# Nanobody replacements against a PilZ domain-containing protein

The target was a PilZ domain-containing protein from Oceanospirillaceae.

Target sequence: MTESFAITDLSEDSGSSNRRRDARRMAFWTVSFQDLSGKWSRAKTDNVSAGGLQIIADTSFPNGTKLFVRMPLIYREHKKQIEAIVEVRYAVASSVGFKTGLMFTRITDPDREFLRAYSEKEI

Starting nanobody, numbered sequentially along the chain: QVQLQESGGGLVQAGGSLKLSCTASGLTPNTNELGWFRQIARKKREFVASIKVSDGSTNYLDSVKGRFIISRDDAKNTLYLQMNSLKPEDTAVYYCAALLVLYVSRFPLEYTYWGQGTQVTVSS

Here is the predicted structure of the unmutated complex.
Amino acid sequence: MTESFAITDLSEDSGSSNRRRDARRMAFWTVSFQDLSGKWSRAKTDNVSAGGLQIIADTSFPNGTKLFVRMPLIYREHKKQIEAIVEVRYAVASSVGFKTGLMFTRITDPDREFLRAYSEKEI
Amino acid sequence: QVQLQESGGGLVQAGGSLKLSCTASGLTPNTNELGWFRQIARKKREFVASIKVSDGSTNYLDSVKGRFIISRDDAKNTLYLQMNSLKPEDTAVYYCAALLVLYVSRFPLEYTYWGQGTQVTVSS
């Protein structure tokens, strides 16, 4: 039922793009996120892909930080609320905040497919 | 902030016993499972034993089952590992671990916290 030490397989997926890179596309969508504290914060994306998001955050997150993200969006005829667990891959200071790379570690197949189609300009 | 501190390691003869302790602070209701792992130099950290907070159910690495007993004392926020019939192959650094899980919209947001480790050395 719930997550467990004994069931955790240490083998890792080689990523969504083992032999291919995920395309990235500019997207300026609002994302809400929370850590283990349960406190919600907000940011904007600046690009998205099938494998992750880059956001502009007010604070720096250490690499490896896990976050729950919720991204309600309306894009043309699509009205979706994308939800996922992400892991922080980098955070780089800039004049507009911390450019923060987030990799999806848990996301539904339909939401991943929407992001793939968007980022590859099929929609 | 979750902090875990192990104690009770040391040198013991084969066939002997040790009891490891792990004192915890900062655990929250999100704490799902507590456990022990061990690591021999240059090898991956290996699961040893765990206990679920919700129902007290335990799980053990096959090679320690029947020899090691995991337990906890909620009043003292302390996790224990009673290690009996120790063998030289049990020599390792033993780590206490806590798995915290927060479900948001049915997604499990997981954090694992580790202690600093305590050395157990079993001589023949």

None of these binders was made or tested, so every structure and binding effect is a prediction.

## 1. E110G, Y111F and T112S

Following these CDR3 replacements, the binder was predicted to bind far less tightly than the starting design, the initial reference.

Binder E110 had formed a salt bridge with target R106, despite lying near the like-charged target E3. Binder Y111 had rested against target L36 and K66, hydrogen-bonding to the latter's backbone, while T112 grazed target F5. The mutant could not be placed reliably. Losing the salt bridge and loosening the loop with glycine may have hurt, but neither effect was isolated. The reference stayed.

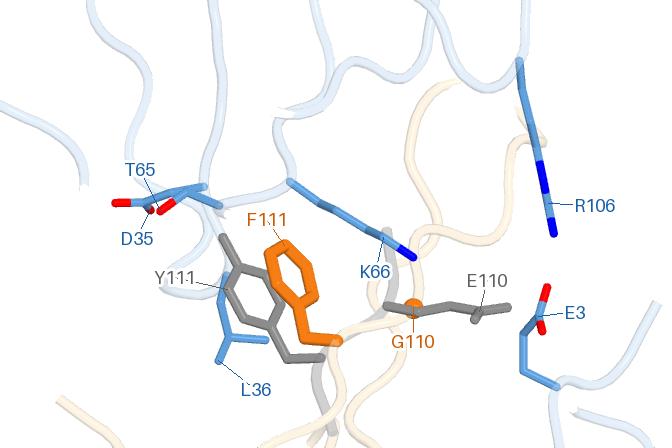
Y111F and E110G, with old side chains gray, new ones orange, and target residues including E3, K66 and R106 blue. These views use one predicted model apiece and draw its polar contacts as dashes; a bond that most other predictions lack is treated as absent in the text.

## 2. G35I

The prediction for G35I, in CDR1, was strongly affinity-reducing.

The glycine had sat just within reach of target F5, a ring surrounded by binder E33, F37, F47, A97 and L99. No dependable binding arrangement emerged with isoleucine, whose branched side chain probably took up room the ring needed. Glycine was kept.

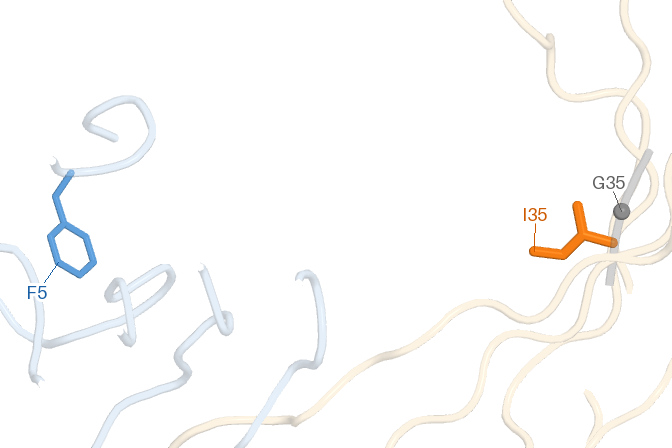
G35I beside target F5.

## 3. L99K, Y111Q and T112I

Provided these CDR3 replacements were present, the binder's hold was expected to tighten.

Like the leucine before it, K99 lay against target F5, but it also hydrogen-bonded to the backbone of target E3. Lysine can do both because its hydrocarbon stem ends in an amine. Q111 kept the backbone bond to target K66 and added one to target G64, while I112 pressed on target F5, which threonine had only brushed.

Elsewhere, binder N30 bonded to the backbone of target L36, and binder F37 and R45 met target L10. Hydrogen bonds from binder N32 and K52 to target E3, and from E33 to target S4, disappeared. The trade appeared favorable overall, and this mutant became the reference.

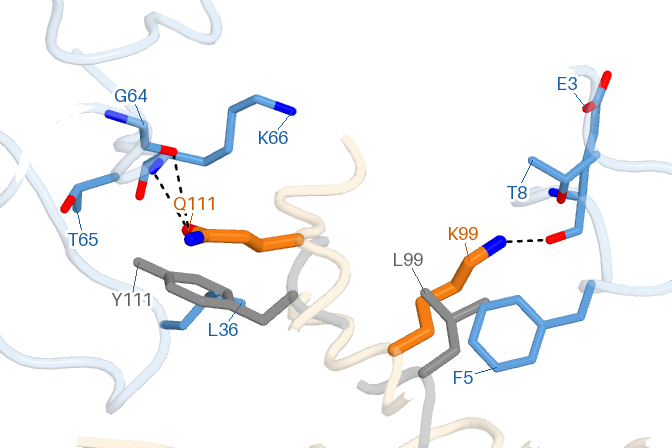
Y111Q and L99K with target residues including E3, F5, G64 and K66.

## 4. L102H, V104F and E110L

In predicted binding, this CDR3 mutant was severely impaired.

L102 had touched target L36, V104 had nestled among target Q34, W40 and F68, and E110 had contacted target T2 and paired with target R106. The mutant found no convincing position. Added polarity at 102, extra bulk at 104 or the lost charge at 110 could each have contributed. The reference stood.

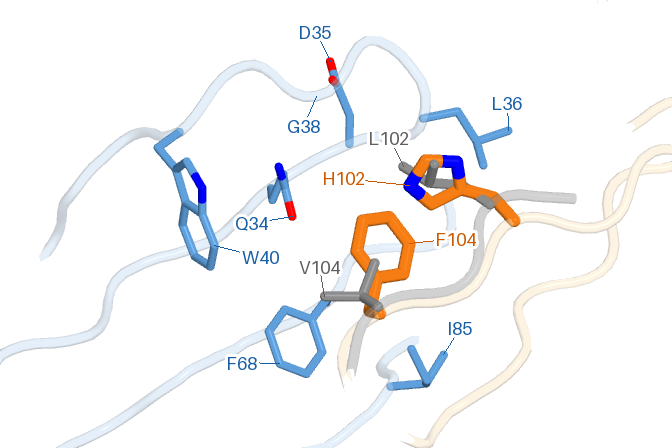
V104F and L102H near target Q34, L36, W40 and F68.

## 5. P29A, L34T and P108V

Here P29A and L34T in CDR1 were examined with P108V in CDR3. Modelled binding was greatly enhanced.

Position 29 made no lasting contact either way, and position 34 still only skimmed target F5. P108 had leaned on target R106, whereas valine lightly touched target M1 and I85. Binder K99 and E110 gained hydrogen bonds to target T2, in E110's case replacing a packing contact, while L102 left target L36 and V104 left target W40.

The replaced residues' own contacts explained little. Removing prolines may have let the loops settle differently. All three replacements entered the reference.

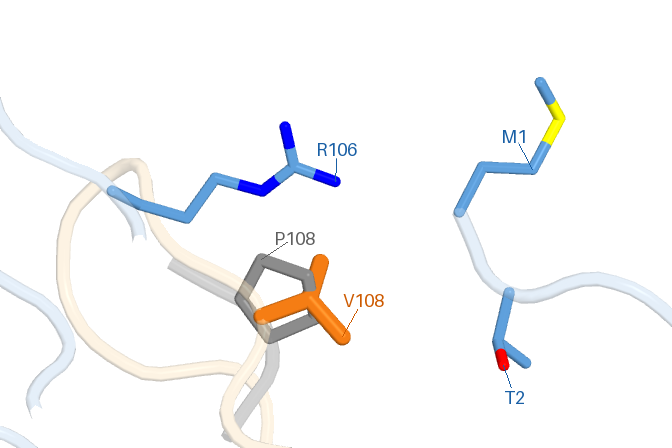
P108V with target M1, T2 and R106.

## 6. F107H

The call for F107H, in CDR3, was that predicted binding went down.

Phenylalanine had spanned target F68, E83, A84, I85 and R106. Histidine lost A84 and R106 from that set, and binder S105 came away from target F68. Contacts regained with target W40 and L36 apparently did not compensate. A smaller, more polar ring probably covered this patch less well, and F107 stayed.

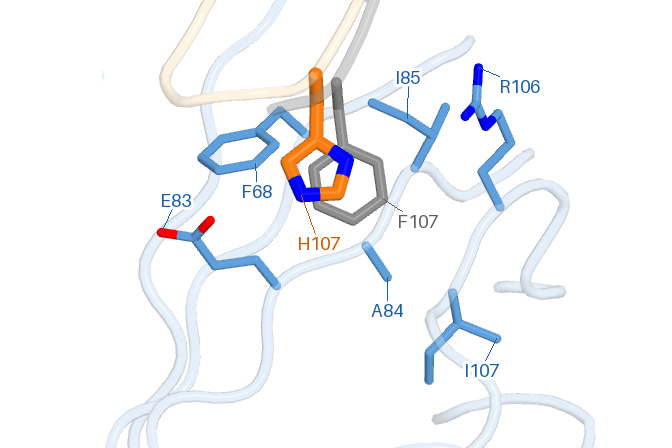
F107H among target F68, E83, A84, I85 and R106.

## 7. S105P

Following S105P in CDR3, the binder was predicted to bind about as tightly as the reference.

Proline kept serine's contact with target F68 but could not hydrogen-bond to target E83. The binder's own R106 formed a salt bridge with that glutamate instead, perhaps offsetting the loss, and binder F107 exchanged target F68 for I107. The reference kept serine.

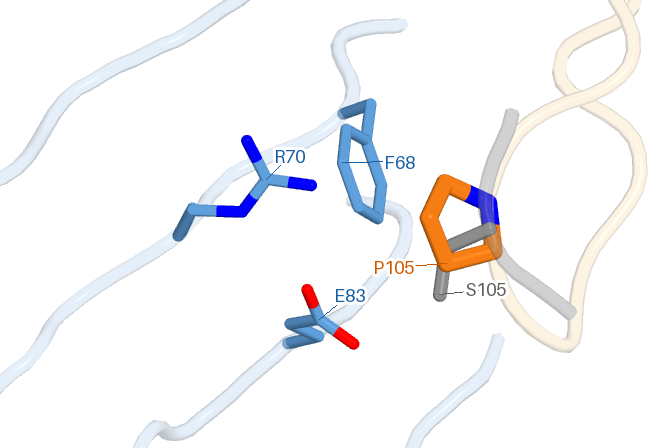
S105P with target F68, R70 and E83.

## 8. T34V, V101L and I112L

The computed verdict on T34V in CDR1, with V101L and I112L in CDR3, was strongly affinity-reducing.

Each kept its partner: target T2 for position 101, and target F5 for 112 and, faintly, 34. Yet binder K99 and E110 lost their hydrogen bonds to target T2, while Q111 gained contact with target L36. Small changes in shape may have displaced the target's N-terminal segment, though no single replacement could be blamed. None was retained.

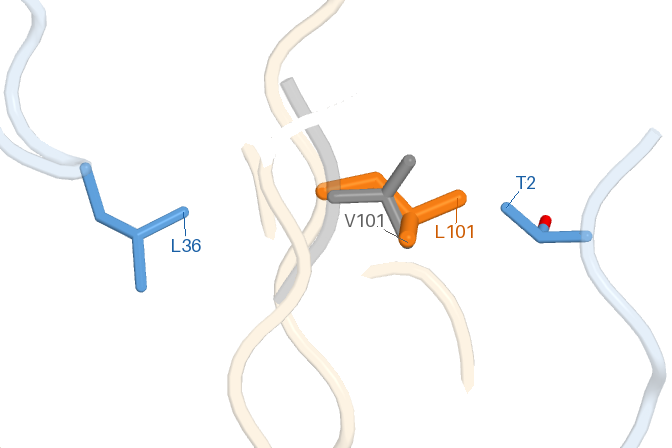
V101L with target T2 and L36.

## 9. V104T, S105P and Q111H

With these CDR3 replacements present, the binder's hold was expected to loosen sharply.

T104 still met target F68, but P105 had no consistent partner. H111 gave up glutamine's packing and backbone bond with target K66 and merely grazed target L36. Binder E33 gained a bond to target S4, and F107 reached target I107. Since S105P alone had been neutral, suspicion fell on the other replacements or the combination. The reference was unchanged.

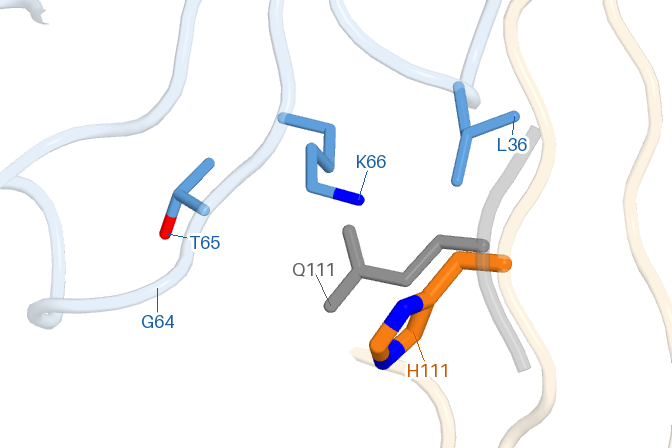
Q111H with target L36, G64, T65 and K66.

## 10. S105P, V108P and Q111H

Binding-wise, this CDR3 mutant was modelled as heavily impaired.

P105 rested on target F68 and E83 without serine's hydrogen bond, and P108 only brushed target I85. H111 stayed against target K66 but again lacked the backbone bond. Binder R106 paired with target E83, while F107 slipped from target F68 and E83 toward I107. The missing backbone bond was a plausible cause, though the prolines could also have constrained the loop. The mutant was dropped.

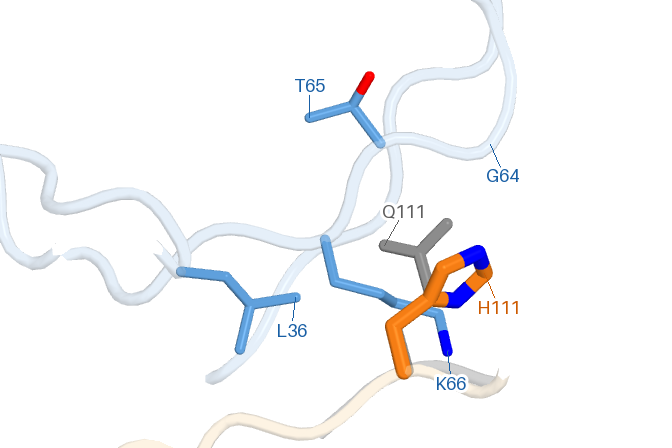
Q111H alongside target L36 and G64 to K66.

## 11. L102V, L109K and Y113M

Here L102V, L109K and Y113M, all in CDR3, were examined. Predicted binding was greatly diminished.

L102 had touched target Q34, and Y113 target L36. L109 had been tucked among target D35, L36, K66, L67 and I85. With no trustworthy arrangement for the mutant, the cause remained uncertain, but a positive charge in that largely nonpolar niche, beside target K66, was a likely liability. The reference remained.

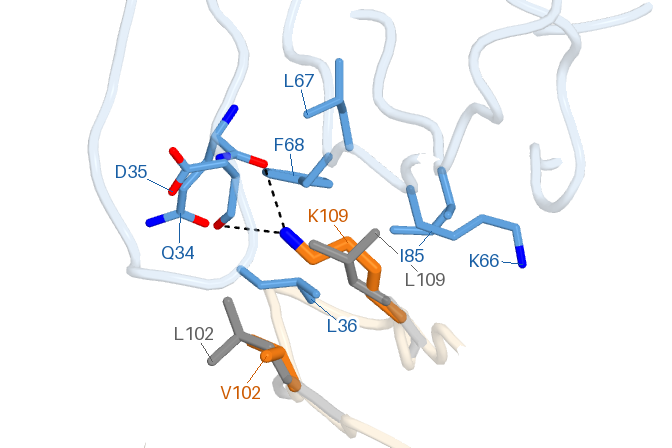
L109K and L102V with target residues including Q34, L36, K66, L67 and I85.

## 12. N30Y

For N30Y, in CDR1, the call was that computed binding went up.

Asparagine had hydrogen-bonded to the backbone of target L36. Tyrosine instead lay across target S37 and G38, while binder T28 took over the backbone bond and Y113 lost contact with target L36. Those small target residues plausibly offered an open surface for a flat ring. This mutant became the reference.

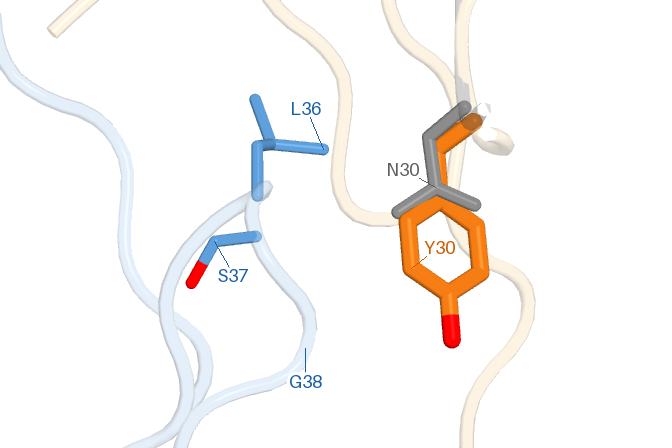
N30Y beside target L36, S37 and G38.

## 13. T34L, V104S and Q111H

Following T34L in CDR1 and V104S and Q111H in CDR3, the binder was predicted to bind far less tightly.

Position 34 still skimmed target F5, and 104 still met target F68. H111 lost the packing and backbone bond with target K66, only brushing target L36. Every mutant containing H111 had lacked that bond, which was suggestive, although histidine never appeared alone. The reference held.

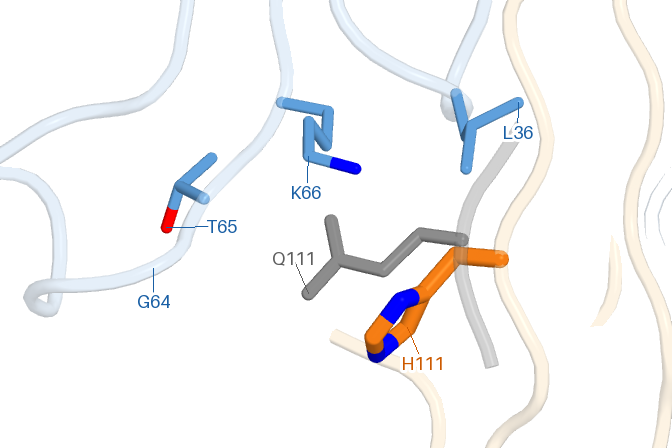
Q111H near target L36, G64, T65 and K66.

## 14. Q111Y

Q111Y, restoring the original CDR3 residue, was predicted to be strongly affinity-reducing.

Tyrosine stayed against target K66 but lost the backbone bond. Binder T28 also left target S37, while E33 gained a bond to target S4. Tyrosine had made the K66 bond in the starting design, so the preference for glutamine probably depended on the surrounding loop. Q111 was retained.

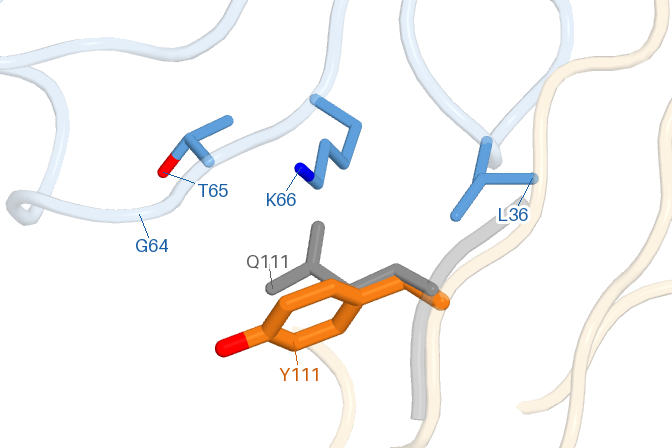
Q111Y with target L36, G64, T65 and K66.

## 15. Y30Q

Provided Y30Q was present in CDR1, the binder's hold was expected to loosen.

Where tyrosine had covered target S37 and G38, glutamine made only glancing contact with target L36 and S37. Binder T28 lost both its backbone bond to target L36 and its contact with target S37, suggesting that the ring had also helped position its neighbor. Tyrosine stayed.

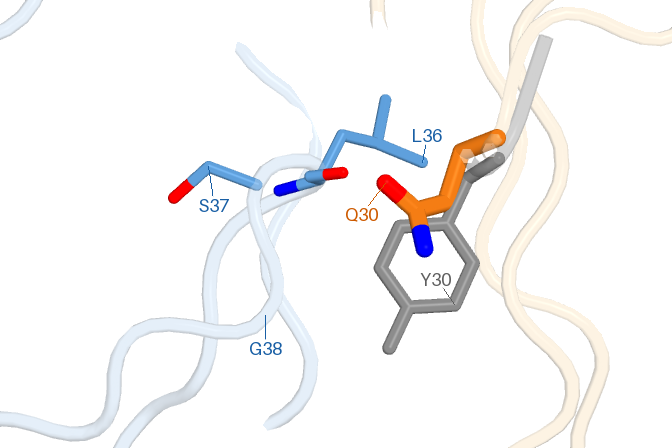
Y30Q beside target L36, S37 and G38.

## What this target wants

Mutant 12 was the best design, predicted to bind far better than the start. It carried P29A, N30Y, L34T, L99K, P108V, Y111Q and T112I.

Final sequence: QVQLQESGGGLVQAGGSLKLSCTASGLTAYTNETGWFRQIARKKREFVASIKVSDGSTNYLDSVKGRFIISRDDAKNTLYLQMNSLKPEDTAVYYCAAKLVLYVSRFVLEQIYWGQGTQVTVSS

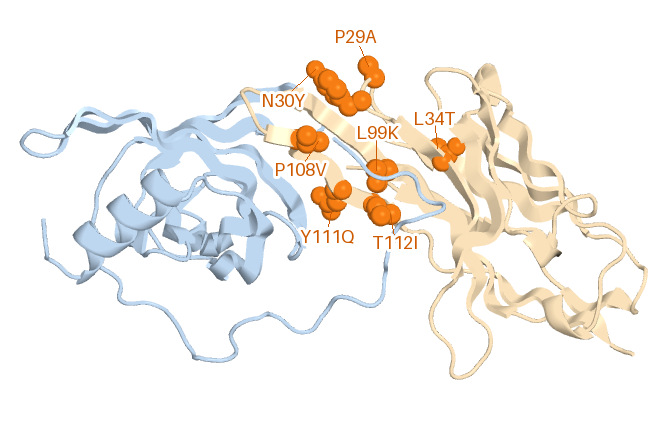
The final complex, with the target pale blue, the binder pale orange and side chains that differ from the start as orange spheres.

The predictions favored enclosing target F5 with binder F37, F47, A97, I112 and the stems of E33 and K99, leaving glycine at 35. Hydrogen bonds from binder K99 and E110 to target T2 accompanied the largest gain. Along the target's strands, the favored binder offered a nonpolar ring at 107, leucine at 109, and glutamine at 111 bonded to the backbone of target K66. Tyrosine at binder position 30 suited target S37 and G38, while position 105 tolerated proline on its own.

The predictions argued against bulk at binder position 35, histidine at 107, glutamine at 30 and giving up Q111. On the less direct evidence of combined replacements, they also discouraged a charge at 109, removing E110, and even conservative swaps that disturbed the bonds to target T2.